# Substitutions in a minibinder against the transcriptional repressor DicA

The target is the transcriptional repressor DicA from Coriobacteriia, possibly a single domain of it: MNGKLMKERRKELGMTQMDLAVRMGVQLSNVSSWERGARTASVPNLRKLAGILGVSMEELLADEPETAAV

The starting minibinder: SRRLINEAFTELERFSRSVIDLVKRGQEGQSHLILDDFAADLQEVGVSKKKVKKILKYAKKMVKVYFKTGSKKKLKKVLNEAKEFAKELLKNN

Co-folded model of the target and the binder:
Amino acid sequence: MNGKLMKERRKELGMTQMDLAVRMGVQLSNVSSWERGARTASVPNLRKLAGILGVSMEELLADEPETAAV
Amino acid sequence: SRRLINEAFTELERFSRSVIDLVKRGQEGQSHLILDDFAADLQEVGVSKKKVKKILKYAKKMVKVYFKTGSKKKLKKVLNEAKEFAKELLKNN
């Protein structure tokens, strides 16, 4: 998932990772792992993230453009 | 530079709120996660790894002081010390 986009939008909203975890109903470690790109959120969690962050699920599911630049 | 100092101040302020949030939610065992996020954010805005390690000493002090005392006043004191340290560390960047 696009963890950089997630972090950028969270920071634009003035939220800490803990703030987002609380609003999502998940653990801080889930938010941390999603933003690092270590894990992808489930479809229900992607839908919540999209709503909170004001982005599409498609934008969150996209890989970082490094693979596209080759 | 002045832009880098301002960005470091912003990240320090966000980190201080993250410390308060951990205690508010009973998540003190997760302090490593917010320290890692803070370090990554400083590197992203352009602070070198060497300088990030030095600023992290103050971030760890903020965690220790607030977890021990619960005092926002004492946390703010350490935040101000961290800002002064970061300003001096980064002015020749």

All structures and outcomes described here are computed rather than measured, so they are plausible but unverified predictions.

## Gln27→Lys

Gln27, in a binder loop, rests against the target's Met18. Could you help me understand how Gln27→Lys affects recognition of the target?

Recognition is predicted to suffer, and the starting design remains the incumbent, the best design so far. The variant has no reliable modelled pose, so its contacts cannot explain the loss. An added positive charge may be unwelcome on a target face already rich in lysine and arginine.

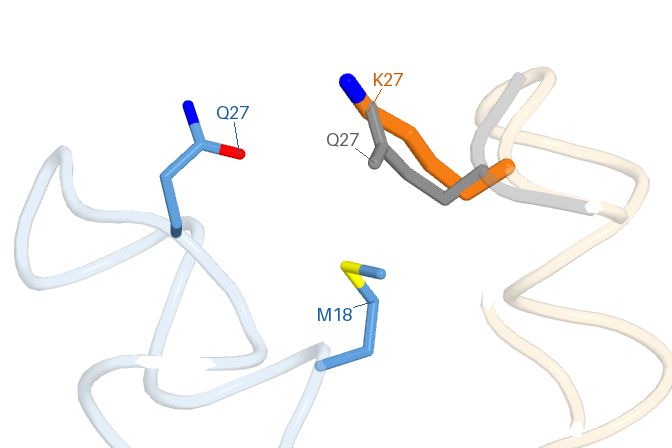
Gln27→Lys, with the binder's old side chain in gray, its new one in orange, and the target's Met18 and Gln27 in blue. The close-ups each come from a single predicted structure, whose polar contacts are dashed; the text follows the consensus of the predictions, so the two can differ.

## Asp41→Ser

Asp41, on the binder's second helix, forms salt bridges with the target's Lys7 and Lys11. Ranking Asp41→Ser against the incumbent, which is expected to bind more strongly?

The incumbent is predicted to be far stronger, and the variant cannot be placed with confidence. Serine is short and neutral, so it probably forfeits the attraction to these lysines.

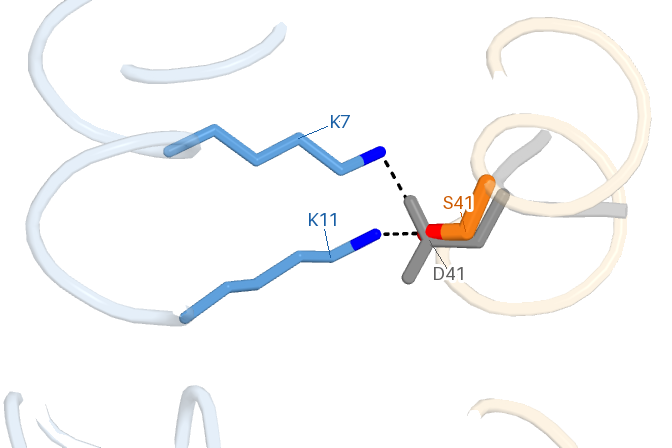
Binder Asp41→Ser beside the target's Lys7 and Lys11.

## Asp41→Val

Besides pairing with the target's lysines, binder Asp41 lies snugly against Lys11. Does the Asp41→Val variant lose predicted affinity?

Yes, a great deal of predicted affinity is lost, and Asp41 stays. No dependable pose emerges. The likely lesson is that a nonpolar side chain cannot stand in for a well-placed carboxylate.

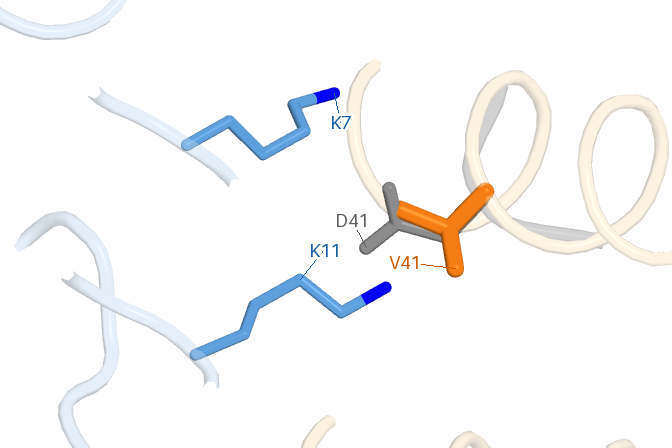
Binder Asp41→Val, laid onto the earlier design's pose, with the target's Lys7 and Lys11.

## Arg17→Pro

Arg17, on the binder's first helix, leans on the target's Thr16. Does Arg17→Pro raise, lower or preserve binding?

It lowers predicted binding sharply and is not kept. The variant's position on the target is uncertain. Proline lacks the backbone amide hydrogen that a helix relies on, so it may distort the helix as well as remove a contact.

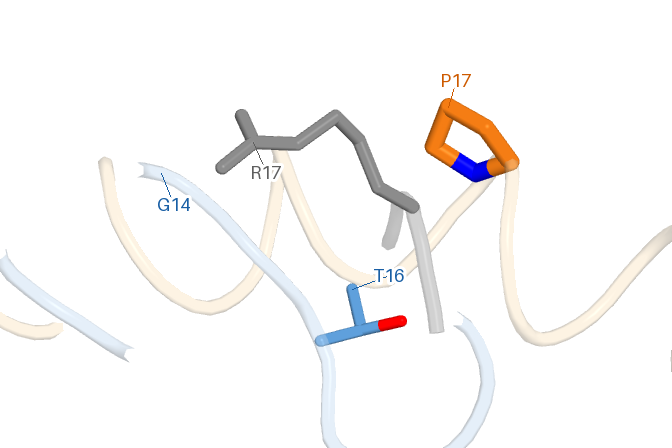
Binder Arg17→Pro, laid onto the earlier design's pose, with the target's Gly14 and Thr16.

## Leu22→Met

Leu22, on the binder's first helix, only grazes the target's Met18 and Leu28. Assuming Leu22→Met is introduced, is binding predicted to drop?

Yes, it is predicted to drop, so leucine stays. There is no trustworthy pose to show why. Leucine may help hold the binder's own helices in place, a job that flexible methionine could do less well.

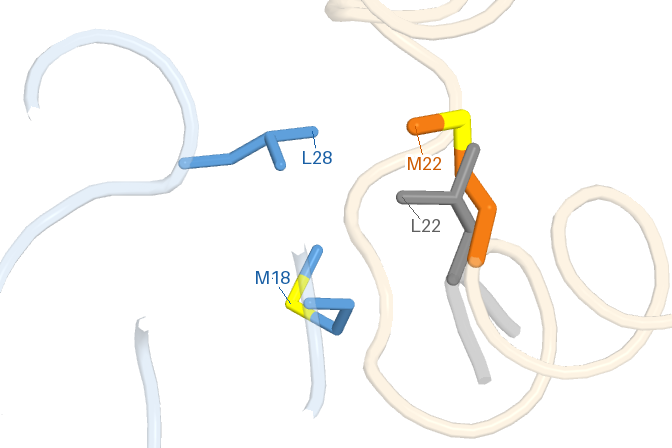
Binder Leu22→Met near the target's Met18 and Leu28.

## Leu22→Phe

What happens to binding if we go with Leu22→Phe, putting a ring where the binder brushes the target's Met18 and Leu28?

Predicted binding gets weaker, and the incumbent stands. The new contacts are again unclear. With both methionine and phenylalanine faring worse, leucine's shape seems to matter beyond its hydrophobicity.

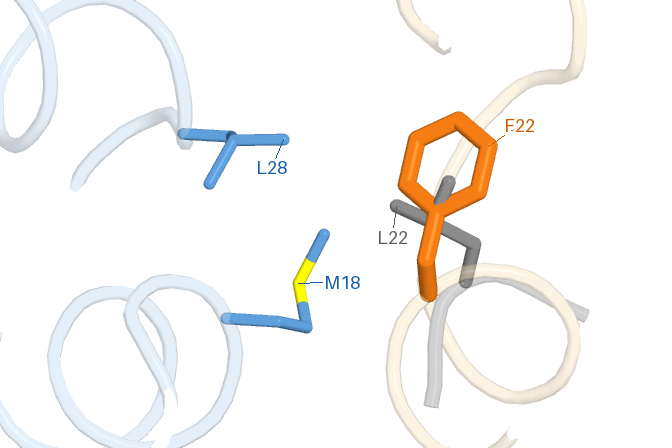
Binder Leu22→Phe near the target's Met18 and Leu28.

## Asp37→Trp

Asp37, on the binder's second helix, makes salt bridges to the target's Lys7 and Arg10 and a hydrogen bond to its Gln17, while sitting near its like-charged Glu35. What would Asp37→Trp do to recognition?

Recognition is predicted to suffer badly, and Asp37 is retained. The model finds no convincing arrangement. Tryptophan probably sacrifices the charge pairing and crowds a polar site, outweighing any relief from repulsion by Glu35.

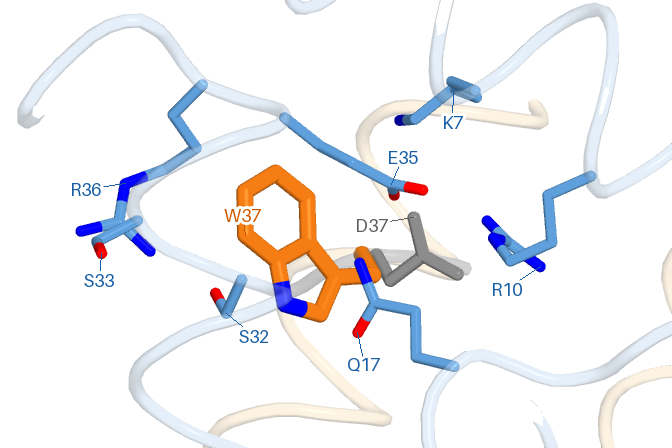
Binder Asp37→Trp, laid onto the earlier design's pose, with target residues including Lys7, Arg10, Gln17 and Glu35.

## Asp41→Glu

Asp41→Glu lengthens the binder side chain that pairs with the target's Lys7 and Lys11. Which ranks as the stronger binder in the model, variant or incumbent?

The incumbent is computed to be much stronger, and the variant lacks a well-defined pose. Since glutamate keeps the charge yet fares badly, as serine and valine do, this site appears to need aspartate's reach as well as its charge.

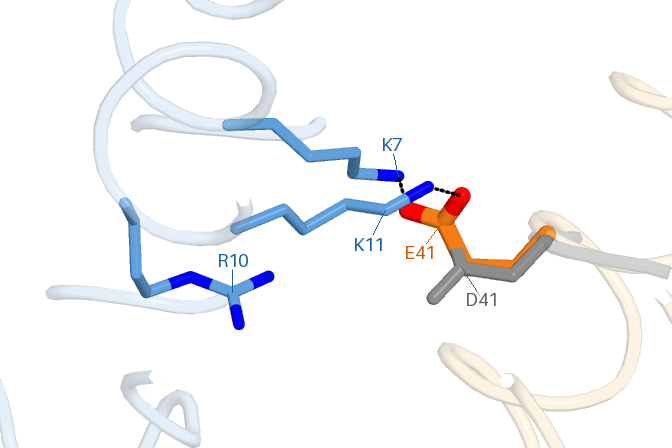
Binder Asp41→Glu with the target's Lys7, Arg10 and Lys11.

## Gln27→Ile

Back in the binder's loop, Gln27 touches the target's Met18. Does the Gln27→Ile variant lose modelled affinity?

Yes, affinity is predicted to fall, and glutamine stays. No firm contacts are available to explain it. Neither lysine nor isoleucine suits this position, which suggests that the loop prefers a neutral, polar side chain.

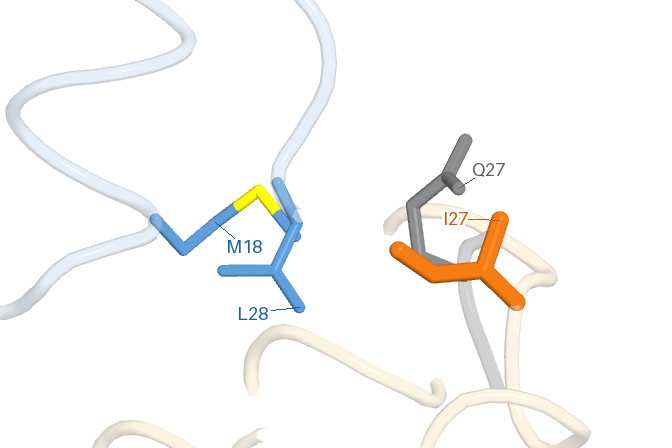
Binder Gln27→Ile with the target's Met18 and Leu28.

## Gln30→Ile

Gln30, also in the binder's loop, lies against the target's Leu28. Is binding raised, lowered or preserved by Gln30→Ile?

Predicted binding is greatly lowered, leaving the incumbent unchanged. How the variant would dock is unresolved. Isoleucine looks a natural partner for leucine, but its branching near the backbone may disturb the loop's shape.

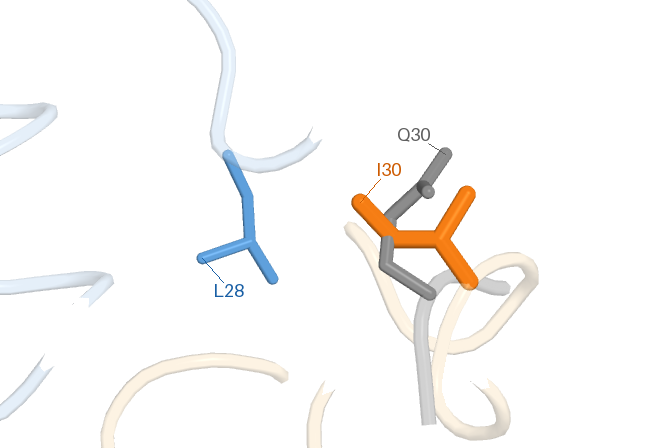
Binder Gln30→Ile beside the target's Leu28.

## Ala40→Asp

Ala40, on the binder's second helix, has only glancing contact with the target's Lys7. Supposing Ala40→Asp is introduced, is binding predicted to drop?

No, it is predicted to rise, and this variant becomes the incumbent. Asp40 forms a salt bridge with the target's Arg36. The gain probably comes from extending the binder's acidic patch, Asp37 and Asp41, toward a positive charge that alanine cannot use.

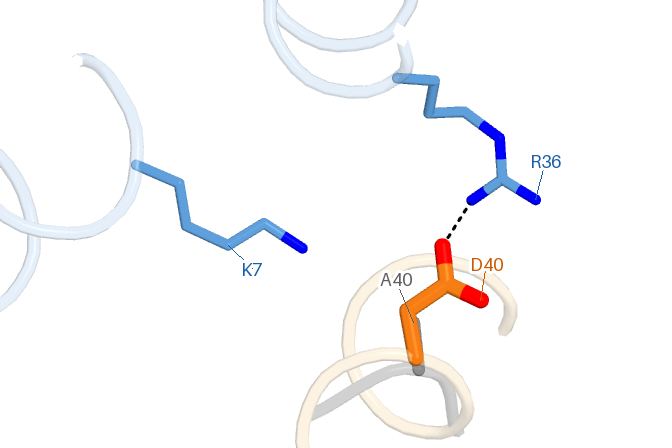
Binder Ala40→Asp with the target's Lys7 and Arg36.

## Arg14→Lys

Arg14, on the binder's first helix, presses against the target's Lys11 although both are positive. Between Arg14→Lys and the new incumbent, which is expected to bind more strongly?

The incumbent, by a wide predicted margin. The variant settles into no reliable pose. Lysine concentrates the charge that arginine spreads out, which may sharpen the repulsion from Lys11.

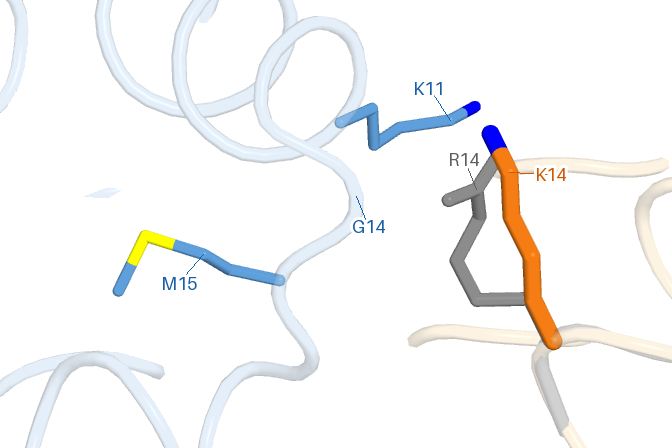
Binder Arg14→Lys, laid onto the earlier design's pose, with the target's Lys11, Gly14 and Met15.

## Arg14→His

Binder Arg14 still sits against the target's like-charged Lys11. Can you explain the effect of Arg14→His on recognition?

Recognition is predicted to improve, and His14 is carried forward with Asp40. Histidine nestles against the target's Lys11 and Thr16, while binder Glu44 gains a salt bridge to the target's Lys4. Being mostly neutral, histidine probably keeps the packing without the repulsion that arginine or lysine brings.

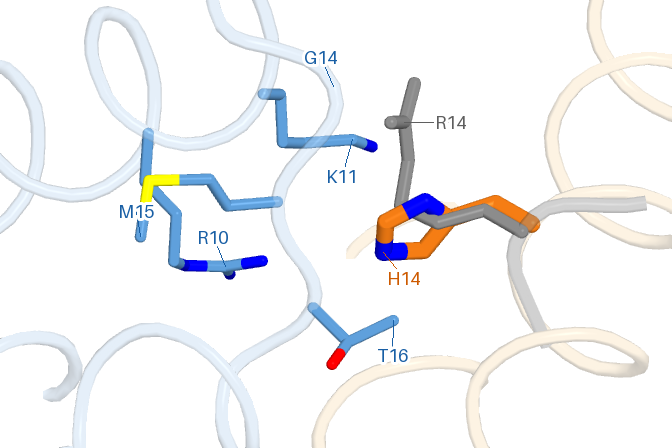
Binder Arg14→His with target residues including Arg10, Lys11 and Thr16.

## Asp21→Leu

Asp21, on the binder's first helix, hydrogen-bonds to the target's Thr16, touches its Met18 and lies near its like-charged Asp19. How does Asp21→Leu rank against the incumbent?

The incumbent is predicted to bind more strongly and stays. Leu21 keeps the Met18 contact but loses the hydrogen bond. Elsewhere, binder Arg17 gains a salt bridge to Asp19, and binder Ser18 and Gln27 gain hydrogen bonds to the target's Thr16 and Leu28 backbone, respectively. However, binder Gln27 leaves Met18, and the salt bridges from binder Asp40 and Glu44 to the target's Arg36 and Lys4 disappear. These losses may outweigh the gains.

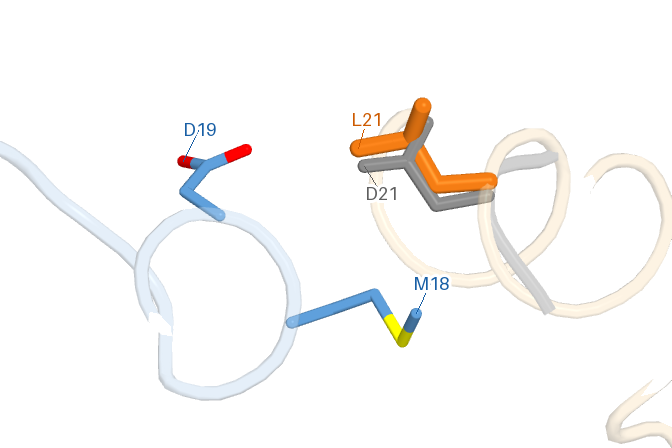
Binder Asp21→Leu, with the old binder laid onto the new pose, beside the target's Met18 and Asp19.

## Asp37→Tyr

In the incumbent, Asp37 pairs with the target's Lys7 and Arg10 and rests on its Gln17, close to its Glu35. Does Asp37→Tyr cost predicted affinity?

Yes, the predicted loss is large, and aspartate stays. No credible pose is found. Like tryptophan, tyrosine is bulky and uncharged where the target seems to require a compact acid.

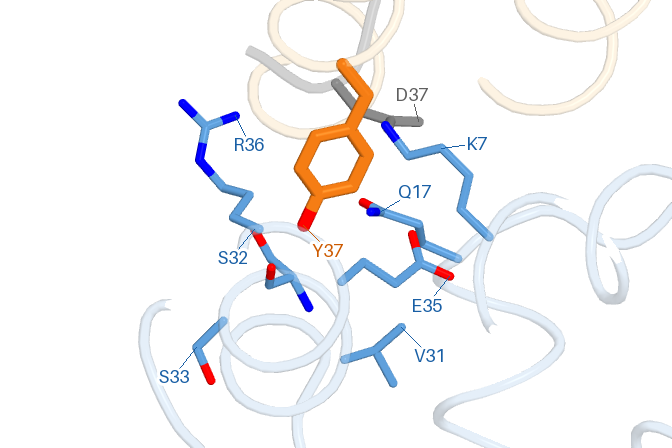
Binder Asp37→Tyr, laid onto the earlier design's pose, with target residues including Lys7, Gln17, Glu35 and Arg36.

## Arg25→Tyr

Arg25, on the binder's first helix, lies across the target's Met18 and Val22. Would Arg25→Tyr raise, lower or preserve binding?

It raises predicted binding, and Tyr25 joins His14 and Asp40 in the incumbent. Tyrosine covers the same target residues, and binder Asp21 no longer sits close to the target's Asp19. An aromatic ring plausibly suits this hydrophobic patch better than a charged side chain.

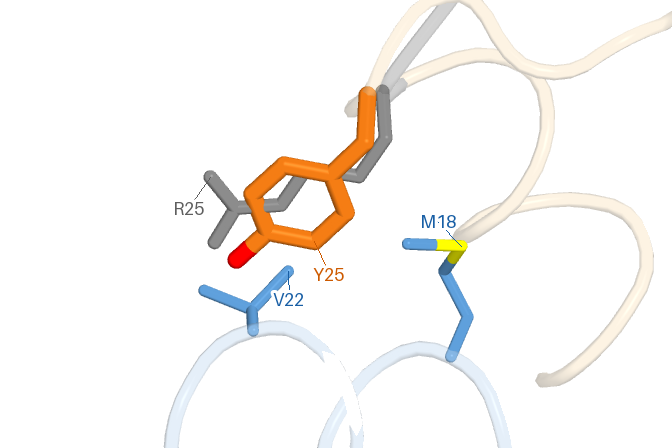
Binder Arg25→Tyr with the target's Met18 and Val22.

## His14→Arg

Binder His14 now hydrogen-bonds to the target's Arg10 as well as touching its Lys11 and Thr16. If His14→Arg is introduced, is binding predicted to drop?

Yes, a drop is predicted, so histidine stays. Arginine still contacts Lys11, but loses the hydrogen bond and brings positive charge near Arg10 and Lys11. Binder Arg17 gains a salt bridge to the target's Asp19, a hydrogen bond to its Gly14 backbone and contact with its Thr16, apparently too little to compensate.

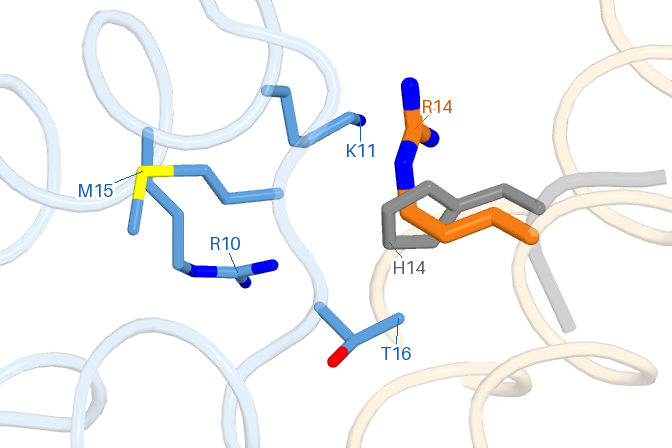
Binder His14→Arg with the target's Arg10, Lys11, Met15 and Thr16.

## Asp21→Leu alongside Tyr25

With Tyr25 in place, binder Asp21 still hydrogen-bonds to the target's Thr16 and touches its Met18. What happens to binding if we go with Asp21→Leu at this step?

Predicted binding is roughly unchanged, and the incumbent keeps Asp21. Leu21 meets the target's Met18 and Asp19, while binder Tyr25 loses touch with Met18. Binder Arg17 again pairs with Asp19, binder Ser18 takes over hydrogen bonding to Thr16, and the binder's Gln27 contacts the target's Gln27. This time binder Asp40 keeps its salt bridge, which may be why the same substitution is tolerated here.

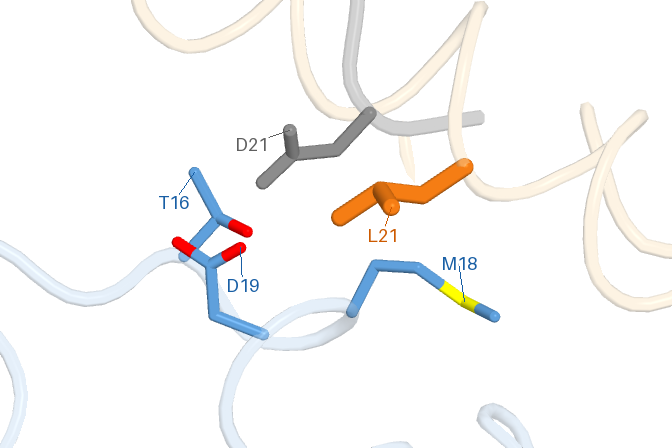
Binder Asp21→Leu with the target's Thr16, Met18 and Asp19.

## The final design: Arg14→His/Arg25→Tyr/Ala40→Asp

The best design overall: SRRLINEAFTELEHFSRSVIDLVKYGQEGQSHLILDDFADDLQEVGVSKKKVKKILKYAKKMVKVYFKTGSKKKLKKVLNEAKEFAKELLKNN

It is predicted to bind far better than the start, and its interface is modelled with confidence.

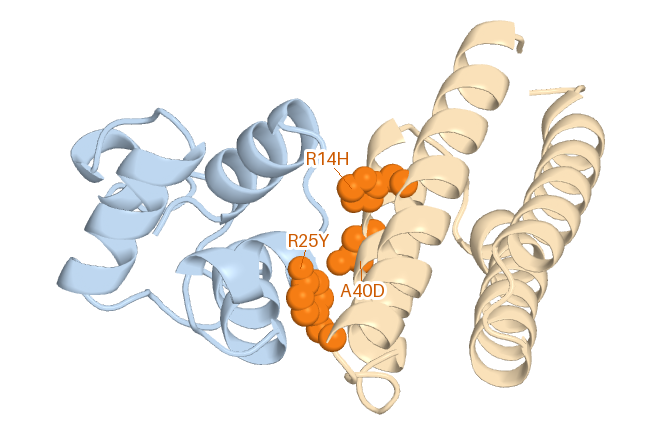
The whole final complex, with the target in pale blue, the binder in pale orange and the side chains of Arg14→His/Arg25→Tyr/Ala40→Asp as orange spheres.

## What does this target want from a binder?

Above all, the predictions favor acids facing the target's basic residues. Binder Asp37 pairs with the target's Lys7 and Arg10, Asp41 with its Lys7 and Lys11, Asp40 with its Arg36, and the untested Glu11 with its Lys11. Along the binder's first helix, they favor a mostly neutral histidine at 14 and a tyrosine at 25 over the target's Met18 and Val22. Binder Asp21 hydrogen-bonds to the target's Thr16, and leucine there is at best equivalent. Binder Gln27 rests on the target's Met18, and Gln30 and the untested Leu33 on its Leu28.

On the binder, the predictions argue against aromatic rings at 37, replacing Asp41 even with glutamate, positive charge at 14 and proline at 17. They also favor keeping Leu22 and the loop glutamines: a hydrophobic neighbor on the target does not by itself justify a larger or greasier side chain.